How does a small protein grip a surface that is both oily and charged? This site on the bacterial UPF0291 protein C805_01341 mixes leucines and isoleucines with arginines and acidic residues, spread over helices, strands and loops. The target's sequence is: MEQSKIDRINVLAQKSKAEGLTEAEKKEQDLLRKEYIANIRRNLRAQLDSIDVVNPDGTTENLGEKYGNKEAN

We start from an 88-residue minibinder: GPKLLFRKTIILLFSDVEKGETYEFTVIVERYEDYTLTFSFKVNGVLRGKLSEIAKSKSEILKLKNRVLDMALEAIKKVPNGEADDLN

In silico complex, binder last:
Amino acid sequence: MEQSKIDRINVLAQKSKAEGLTEAEKKEQDLLRKEYIANIRRNLRAQLDSIDVVNPDGTTENLGEKYGNKEAN
Amino acid sequence: GPKLLFRKTIILLFSDVEKGETYEFTVIVERYEDYTLTFSFKVNGVLRGKLSEIAKSKSEILKLKNRVLDMALEAIKKVPNGEADDLN
């Protein structure tokens, strides 16, 4: 996620606390928050998908979807 | 209780978008001798949620992982309020 978007999130948060936001700014804040959360979700999923757990029968099982569908999200 | 076979810890840093503060998010994955798969997640060292189920098949494991991912993201959203739905 670009630094300019992170900076904008911080500016809107400070403005909201100090004087409040216009309706347009509230919509912008909501969209930026959703994008930020989506980036966190993508990072967490990628890390979980890289884990190979050890099963009771001694085999390992990858937590990712290695089924050959689409590229990793 | 059943014997622990495997543990892996994931650490992520994330910012509270309203305050710009950085929080440490921890996910702990544990596999047990009876096929129990456990995911625990903490924010700044405080347990915020846990999911533990028997998962033998790939499909069961994937379903549990996806549920944990959703629960972890909800916990991240609630951190700024100081309110937590922990173990009950």

Every structure and outcome here is computed rather than measured, with binding judged from the interfaces of predicted complexes. Each mutant is made from, and compared with, the best design so far: the incumbent. Substitutions always refer to the binder.

## Mutant 1: F14M

Problem: Would you expect F14M to help this binder engage the target?

Solution: No, it is predicted to hinder engagement. Phe14, on the binder's first strand, rests against target Ile40. Methionine keeps that contact, but binder Phe6 loses target Asp52, Val53 and Val54. Perhaps the rigid ring helps seat the whole strand.

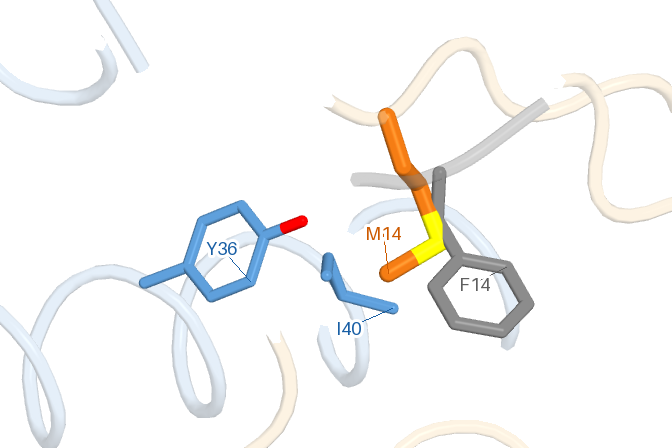
F14M beside target Tyr36 and Ile40, with the old side chain gray, the new one orange and target residues blue. These views use one predicted model apiece and draw its polar contacts as dashes; a bond that most other predictions lack is treated as absent in the text.

## Mutant 2: V17F

Problem: Is V17F harmful or helpful?

Solution: Helpful, according to the prediction. Val17, in a binder loop, touches target Ile9 and Tyr36. Phenylalanine keeps both and also reaches target Asn10, so the larger ring probably covers this helical surface more fully. This mutant becomes the incumbent.

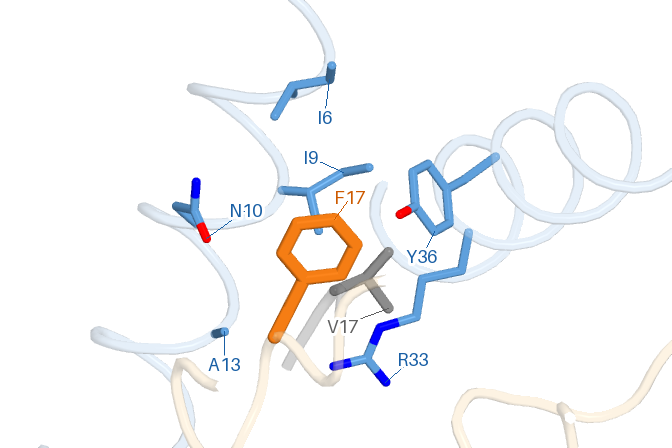
V17F among target Ile9, Asn10, Ala13 and Tyr36.

## Mutant 3: L5V

Problem: Does L5V improve binding, or is it a liability?

Solution: Neither; it's predicted to be neutral. Leu5, on the binder's first strand, lies against target Pro56. Valine preserves that hydrophobic contact and adds target Val54 without evident benefit. The incumbent stays.

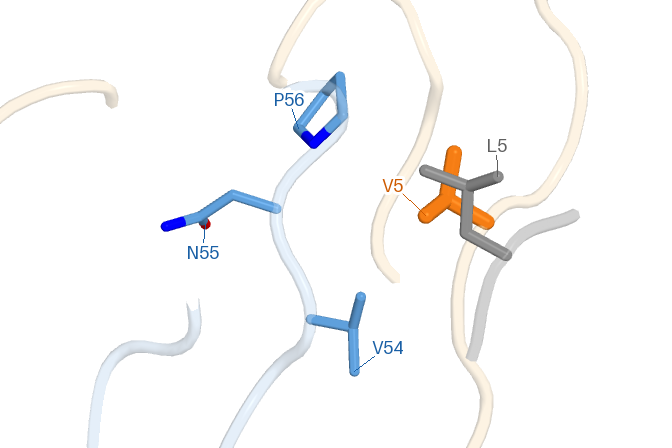
L5V near target Val54, Asn55 and Pro56.

## Mutant 4: L12Q + F39H

Problem: Would swapping the incumbent for L12Q + F39H improve our hit?

Solution: No, it is a large predicted setback. In the incumbent, first-strand Leu12 meets target Asn43 and Leu44, while third-strand Phe39 meets target Leu63. The mutant cannot be placed reliably on the target, so its contacts are unknown. Polar side chains are plausibly poor partners for those leucines, but we cannot divide the blame between the substitutions.

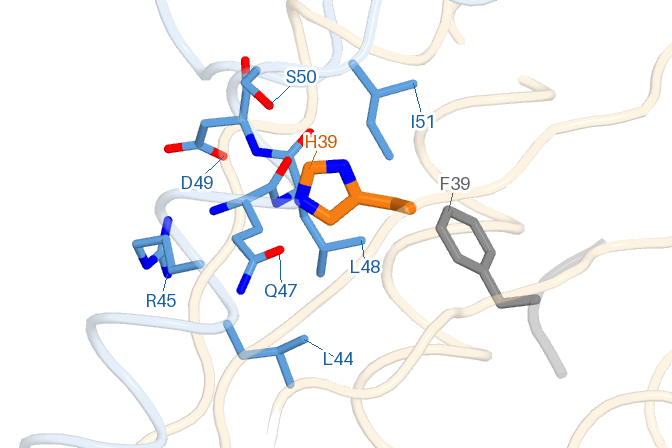
F39H, with the mutant laid onto the incumbent's pose, shown with target Leu44, Leu48 and Ile51.

## Mutant 5: A84T

Problem: Would you expect A84T to help the binder engage?

Solution: No, modelled engagement seems unaffected. Position 84 lies in a loop near the binder's end, where neither alanine nor threonine makes lasting contact with the target. Minor packing changes elsewhere bring no net advantage.

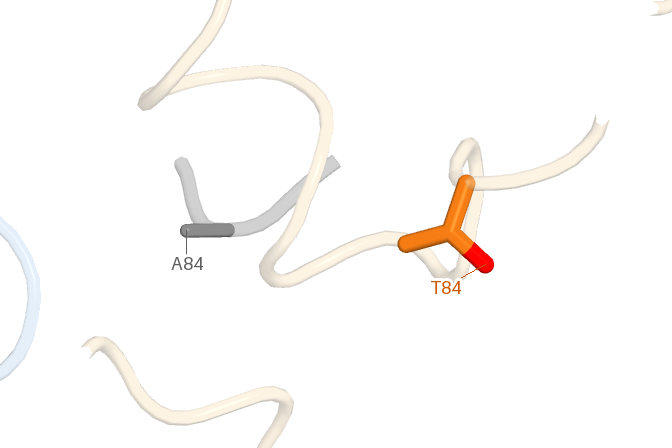
A84T, with the old binder laid onto the new pose and no target residue close enough to draw.

## Mutant 6: N66D + D85E

Problem: Is N66D + D85E harmful or helpful?

Solution: Neither, the prediction suggests. Asn66, on the binder's helix, only grazes target Arg45 and Glu65, whereas aspartate forms a salt bridge with that arginine. The attraction may merely repay the cost of pulling charges away from water. Binder loop position 85 has no consistent partner either way, and neither substitution is kept.

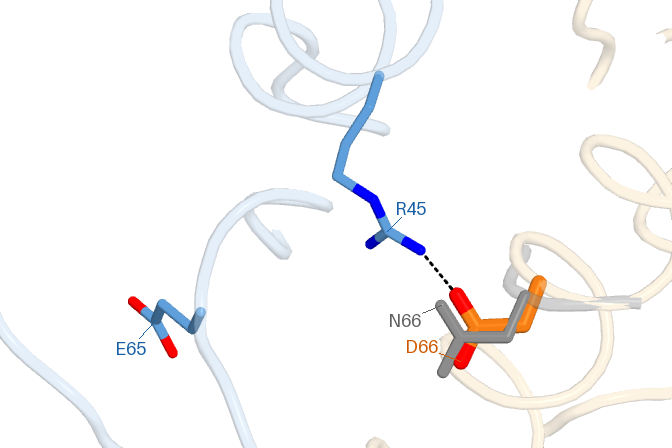
N66D beside target Arg45 and Glu65.

## Mutant 7: K58E

Problem: Does K58E improve binding, or is it a liability?

Solution: It's a predicted liability. Lys58, on the binder's helix, forms a salt bridge with target Glu61 and hydrogen bonds to the backbone of target Asn62 and Gly64. Glutamate loses these bonds and puts a negative charge beside that same Glu61, which likely explains the decline.

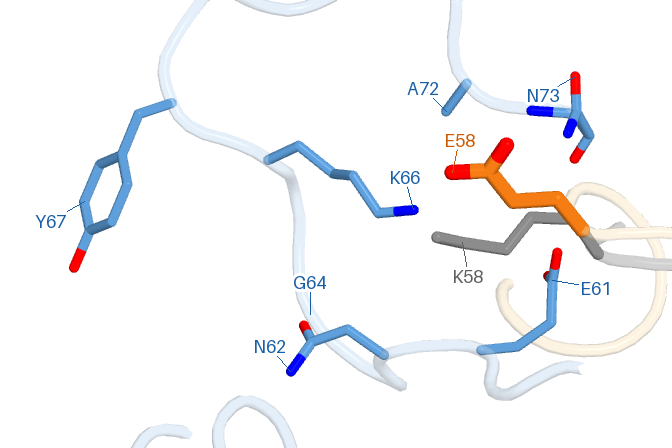
K58E near target Glu61, Asn62 and Gly64.

## Mutant 8: I10Y

Problem: Would replacing the incumbent with I10Y improve our hit?

Solution: No, the computed setback is severe. Ile10, on the binder's first strand, nestles among target Gln47, Leu48 and Ile51. Tyrosine retains only the Ile51 contact, and binder Phe6 and Lys8 both lose their hold on that residue. A long ring with a polar tip seems to fit this space badly.

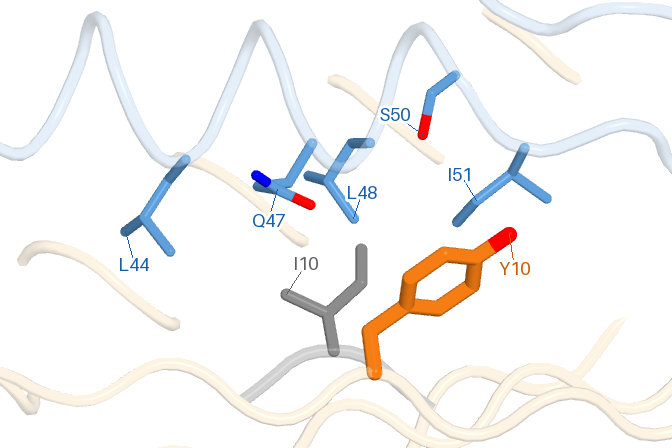
I10Y among target Leu44, Gln47, Leu48 and Ile51.

## Mutant 9: F6D

Problem: Would you expect F6D to help engage the target?

Solution: No, it is predicted to hinder engagement greatly. Phe6, on the binder's first strand, lies across target Ile51, Asp52, Val53 and Val54. Aspartate finds no stable partner, the pose shifts, and binder Arg31, Phe39 and Lys58 lose interactions too. The ring appears to be an anchor that a small, charged group cannot replace.

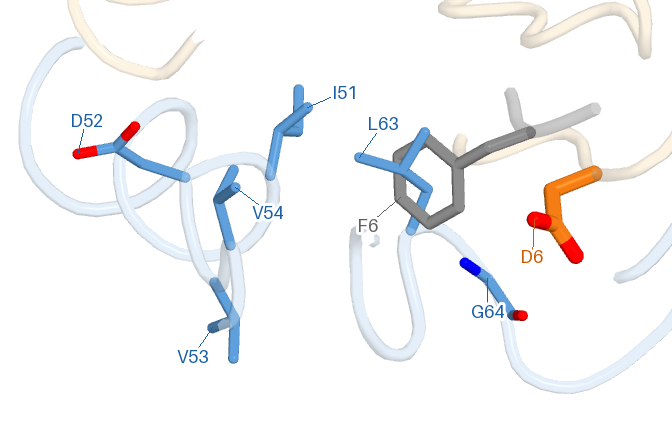
F6D with target Ile51, Asp52, Val53 and Val54.

## Mutant 10: R31V

Problem: Is R31V harmful or helpful?

Solution: Harmful, going by the prediction. Arg31, on the binder's second strand, hydrogen bonds to target Asn55. Valine's side chain cannot do this and just brushes target Leu63. Binder Phe6 also loses most of its packing, suggesting that arginine helps hold this end of the interface together.

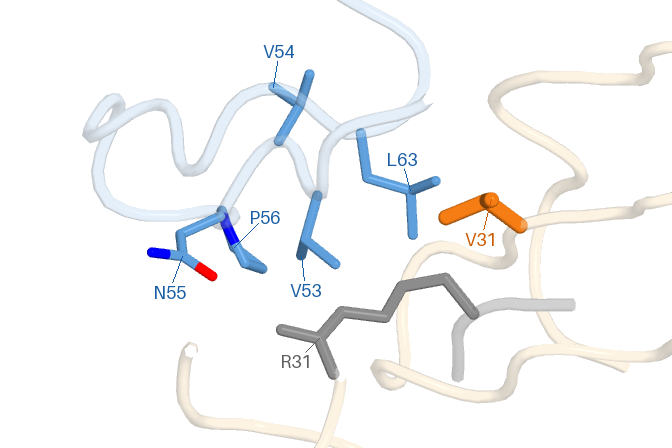
R31V with target Val54, Asn55 and Leu63.

## Mutant 11: E33D + N66Y

Problem: Does E33D + N66Y improve binding, or is it a liability?

Solution: Neither; the pair is modelled as neutral. Binder loop position 33 skims target Pro56 with either acid. On the binder's helix, Tyr66 turns asparagine's glancing contacts into hydrogen bonds with target Arg45 and Glu65, and leans on the arginine. Extra bonds alone do not displace the incumbent.

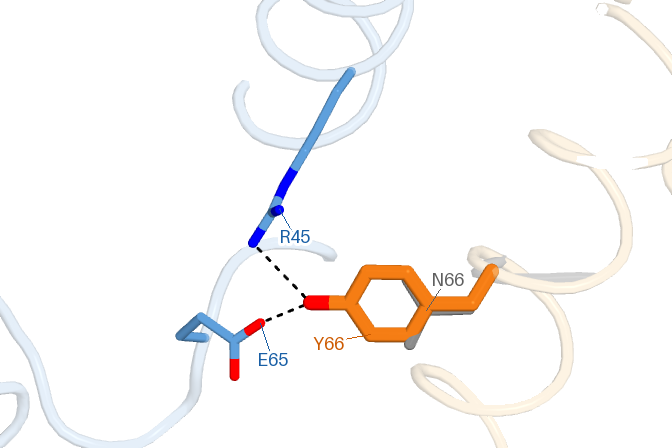
N66Y beside target Arg45 and Glu65.

## Mutant 12: I61L

Problem: Would trading the incumbent for I61L improve our hit?

Solution: No, it's a lateral change in predicted binding. Ile61, on the binder's helix, touches target Glu61, and leucine additionally reaches target Leu63. These equally sized hydrophobic side chains seem interchangeable here, so isoleucine stays.

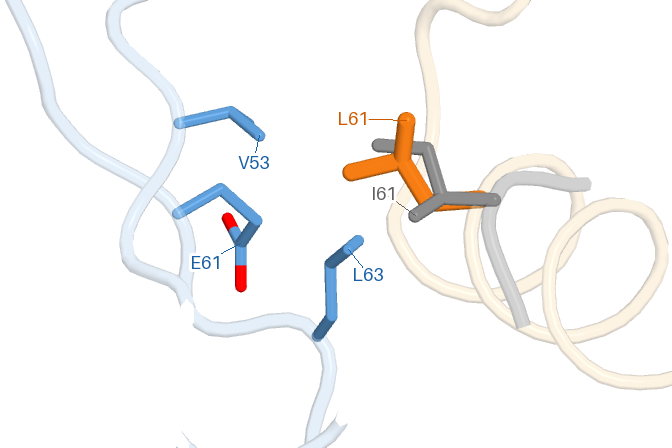
I61L near target Val53, Glu61 and Leu63.

## Mutant 13: A84V

Problem: Would you expect A84V to help this binder engage?

Solution: No, predicted engagement is about the same. Like alanine, valine in this binder loop never settles against the target. Added hydrophobic bulk presumably offers little without a surface to cover.

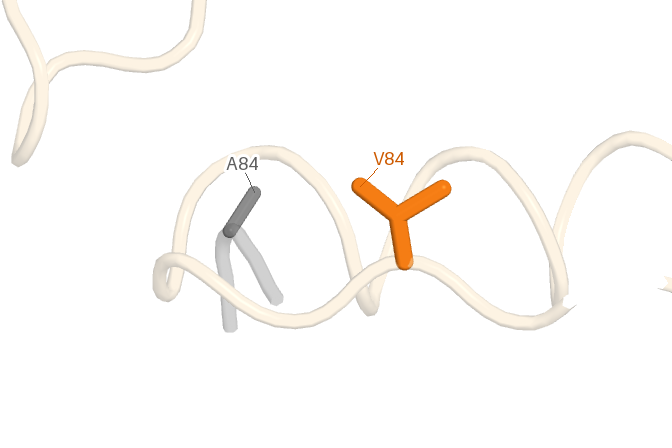
A84V, with the old binder laid onto the new pose and no target residue within drawing range.

## Mutant 14: E18R

Problem: Is E18R harmful or helpful?

Solution: Harmful, as modelled. Binder loop residue Glu18 makes a salt bridge with target Arg33 and a backbone hydrogen bond to target Lys17. Arginine maintains neither, plausibly because its positive charge is unwelcome beside those positive neighbours.

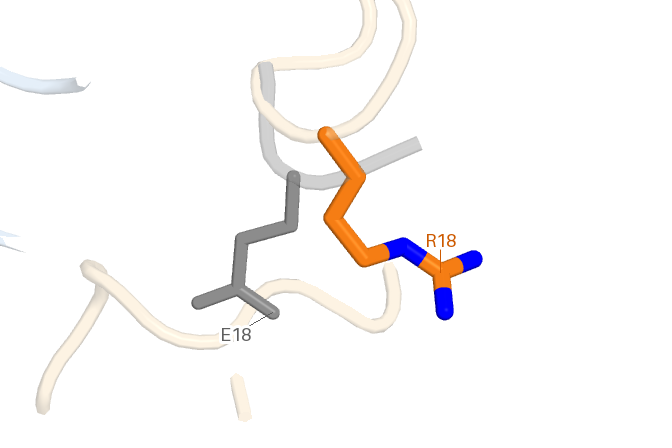
E18R, with the old binder laid onto the new pose and no target residue near enough to show.

## Mutant 15: P80V

Problem: Does P80V improve binding, or is it a liability?

Solution: It improves predicted binding. Pro80, in the binder's helix, has no persistent target contact. Valine fits against target Arg33, Tyr36 and Ile37 and makes a backbone hydrogen bond to the arginine. The new packing probably helps, and removing proline may also ease the helix. This is the new incumbent, carrying V17F + P80V.

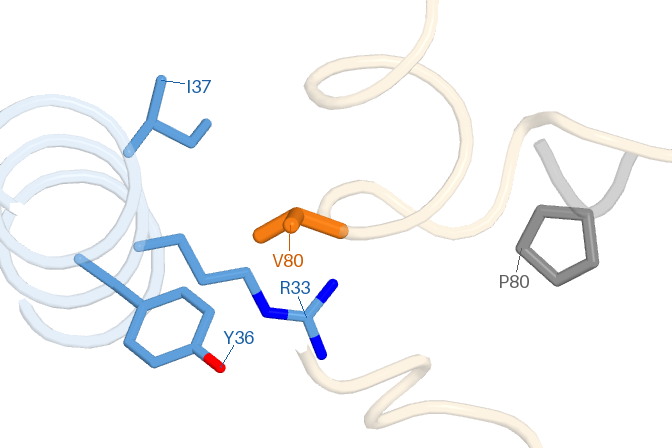
P80V beside target Arg33, Tyr36 and Ile37, with the old binder laid onto the new pose.

## Mutant 16: Y35D

Problem: Would swapping the incumbent for Y35D improve our hit?

Solution: No, the prediction is a sideways move. Tyr35, on the binder's third strand, rests on target Pro56, and so does aspartate. This contact apparently does not require an aromatic ring, though the incumbent keeps its tyrosine.

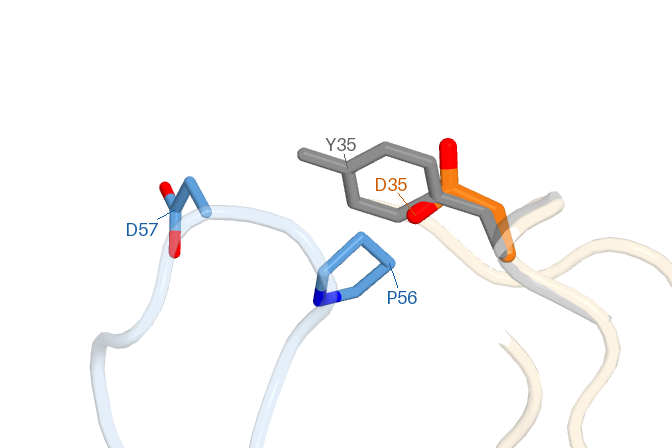
Y35D near target Pro56 and Asp57.

## Mutant 17: E18S + L73I

Problem: Would you expect E18S + L73I to help engage the target?

Solution: No, computed engagement seems unchanged. In the binder's loop, Ser18 gives up the salt bridge to target Arg33 but keeps the backbone bond to target Lys17. On the binder's helix, Ile73 retains leucine's contact with target Arg41 and adds target Ile40. Either the bridge is dispensable or the effects cancel. Neither substitution is carried forward.

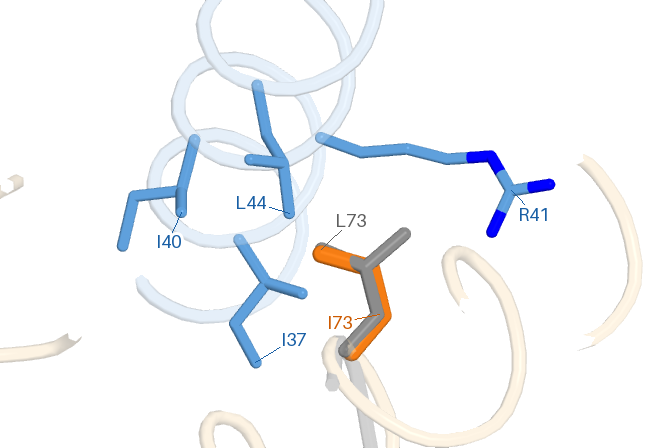
L73I among target Ile37, Ile40, Arg41 and Leu44.

## Mutant 18: V68F + L73Q

Problem: Is V68F + L73Q harmful or helpful?

Solution: Helpful, the prediction indicates. Both positions are on the binder's helix. Where Leu73 simply touches target Arg41, Gln73 hydrogen bonds to it and also contacts target Ile37. Binder Val68 has no regular partner, and Phe68 only just reaches target Leu48, although packing around target Leu44 and Leu48 rearranges. The new bond, the repacking or both could be responsible, so the credit belongs to the pair, which is kept.

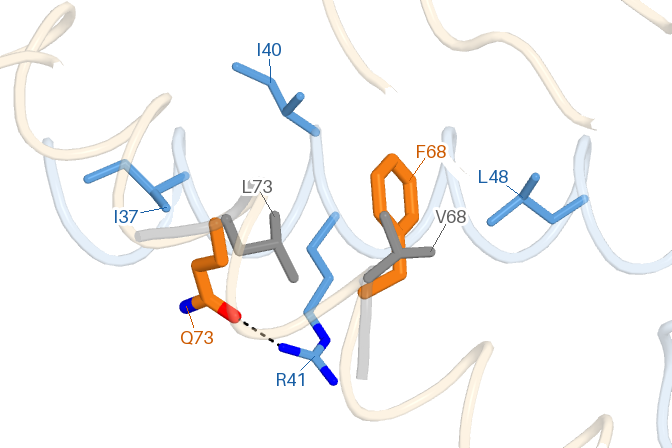
V68F + L73Q with target Ile37, Ile40, Arg41 and Leu48.

## What this target wants

The best design overall carries V17F + V68F + L73Q + P80V. It has a confidently modelled interface and is predicted to bind far better than the start. Its sequence is: GPKLLFRKTIILLFSDFEKGETYEFTVIVERYEDYTLTFSFKVNGVLRGKLSEIAKSKSEILKLKNRFLDMAQEAIKKVVNGEADDLN

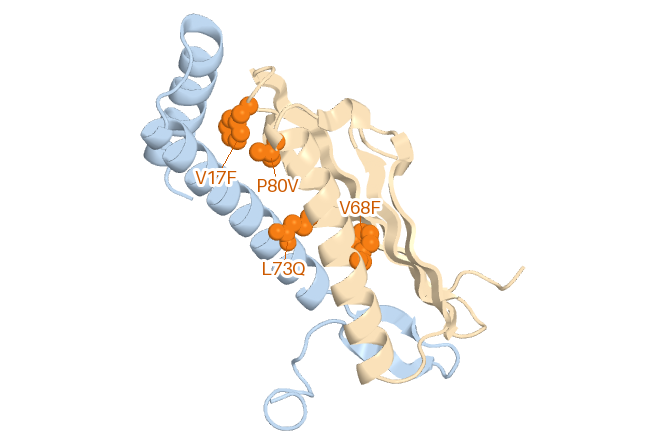
The whole final complex, with the target pale blue, the binder pale orange and side chains that differ from the start as orange spheres.

The predictions favor a well-fitted hydrophobic face on the binder's first strand: aromatic Phe6 and Phe14, with aliphatic Ile10 between them, facing the target from Ile40 to Val54. They also favor keeping binder Leu12 and Phe39 nonpolar, though these are tested only together. Against the target's helices, the preferred additions are an aromatic ring at binder position 17, valine at 80, and Phe68 paired with Gln73.

Around that packing, the models favor matched polar partners: positive binder Lys58 for target Glu61, and hydrogen-bonding binder Arg31 for target Asn55. The changes tried at binder positions 5, 33, 35, 61, 66, 84 and 85 make little difference, even when they add contacts. What the predictions advise against is a like charge at binder position 18 or 58 and, above all, aspartate at 6, tyrosine at 10, or polar replacements at both 12 and 39.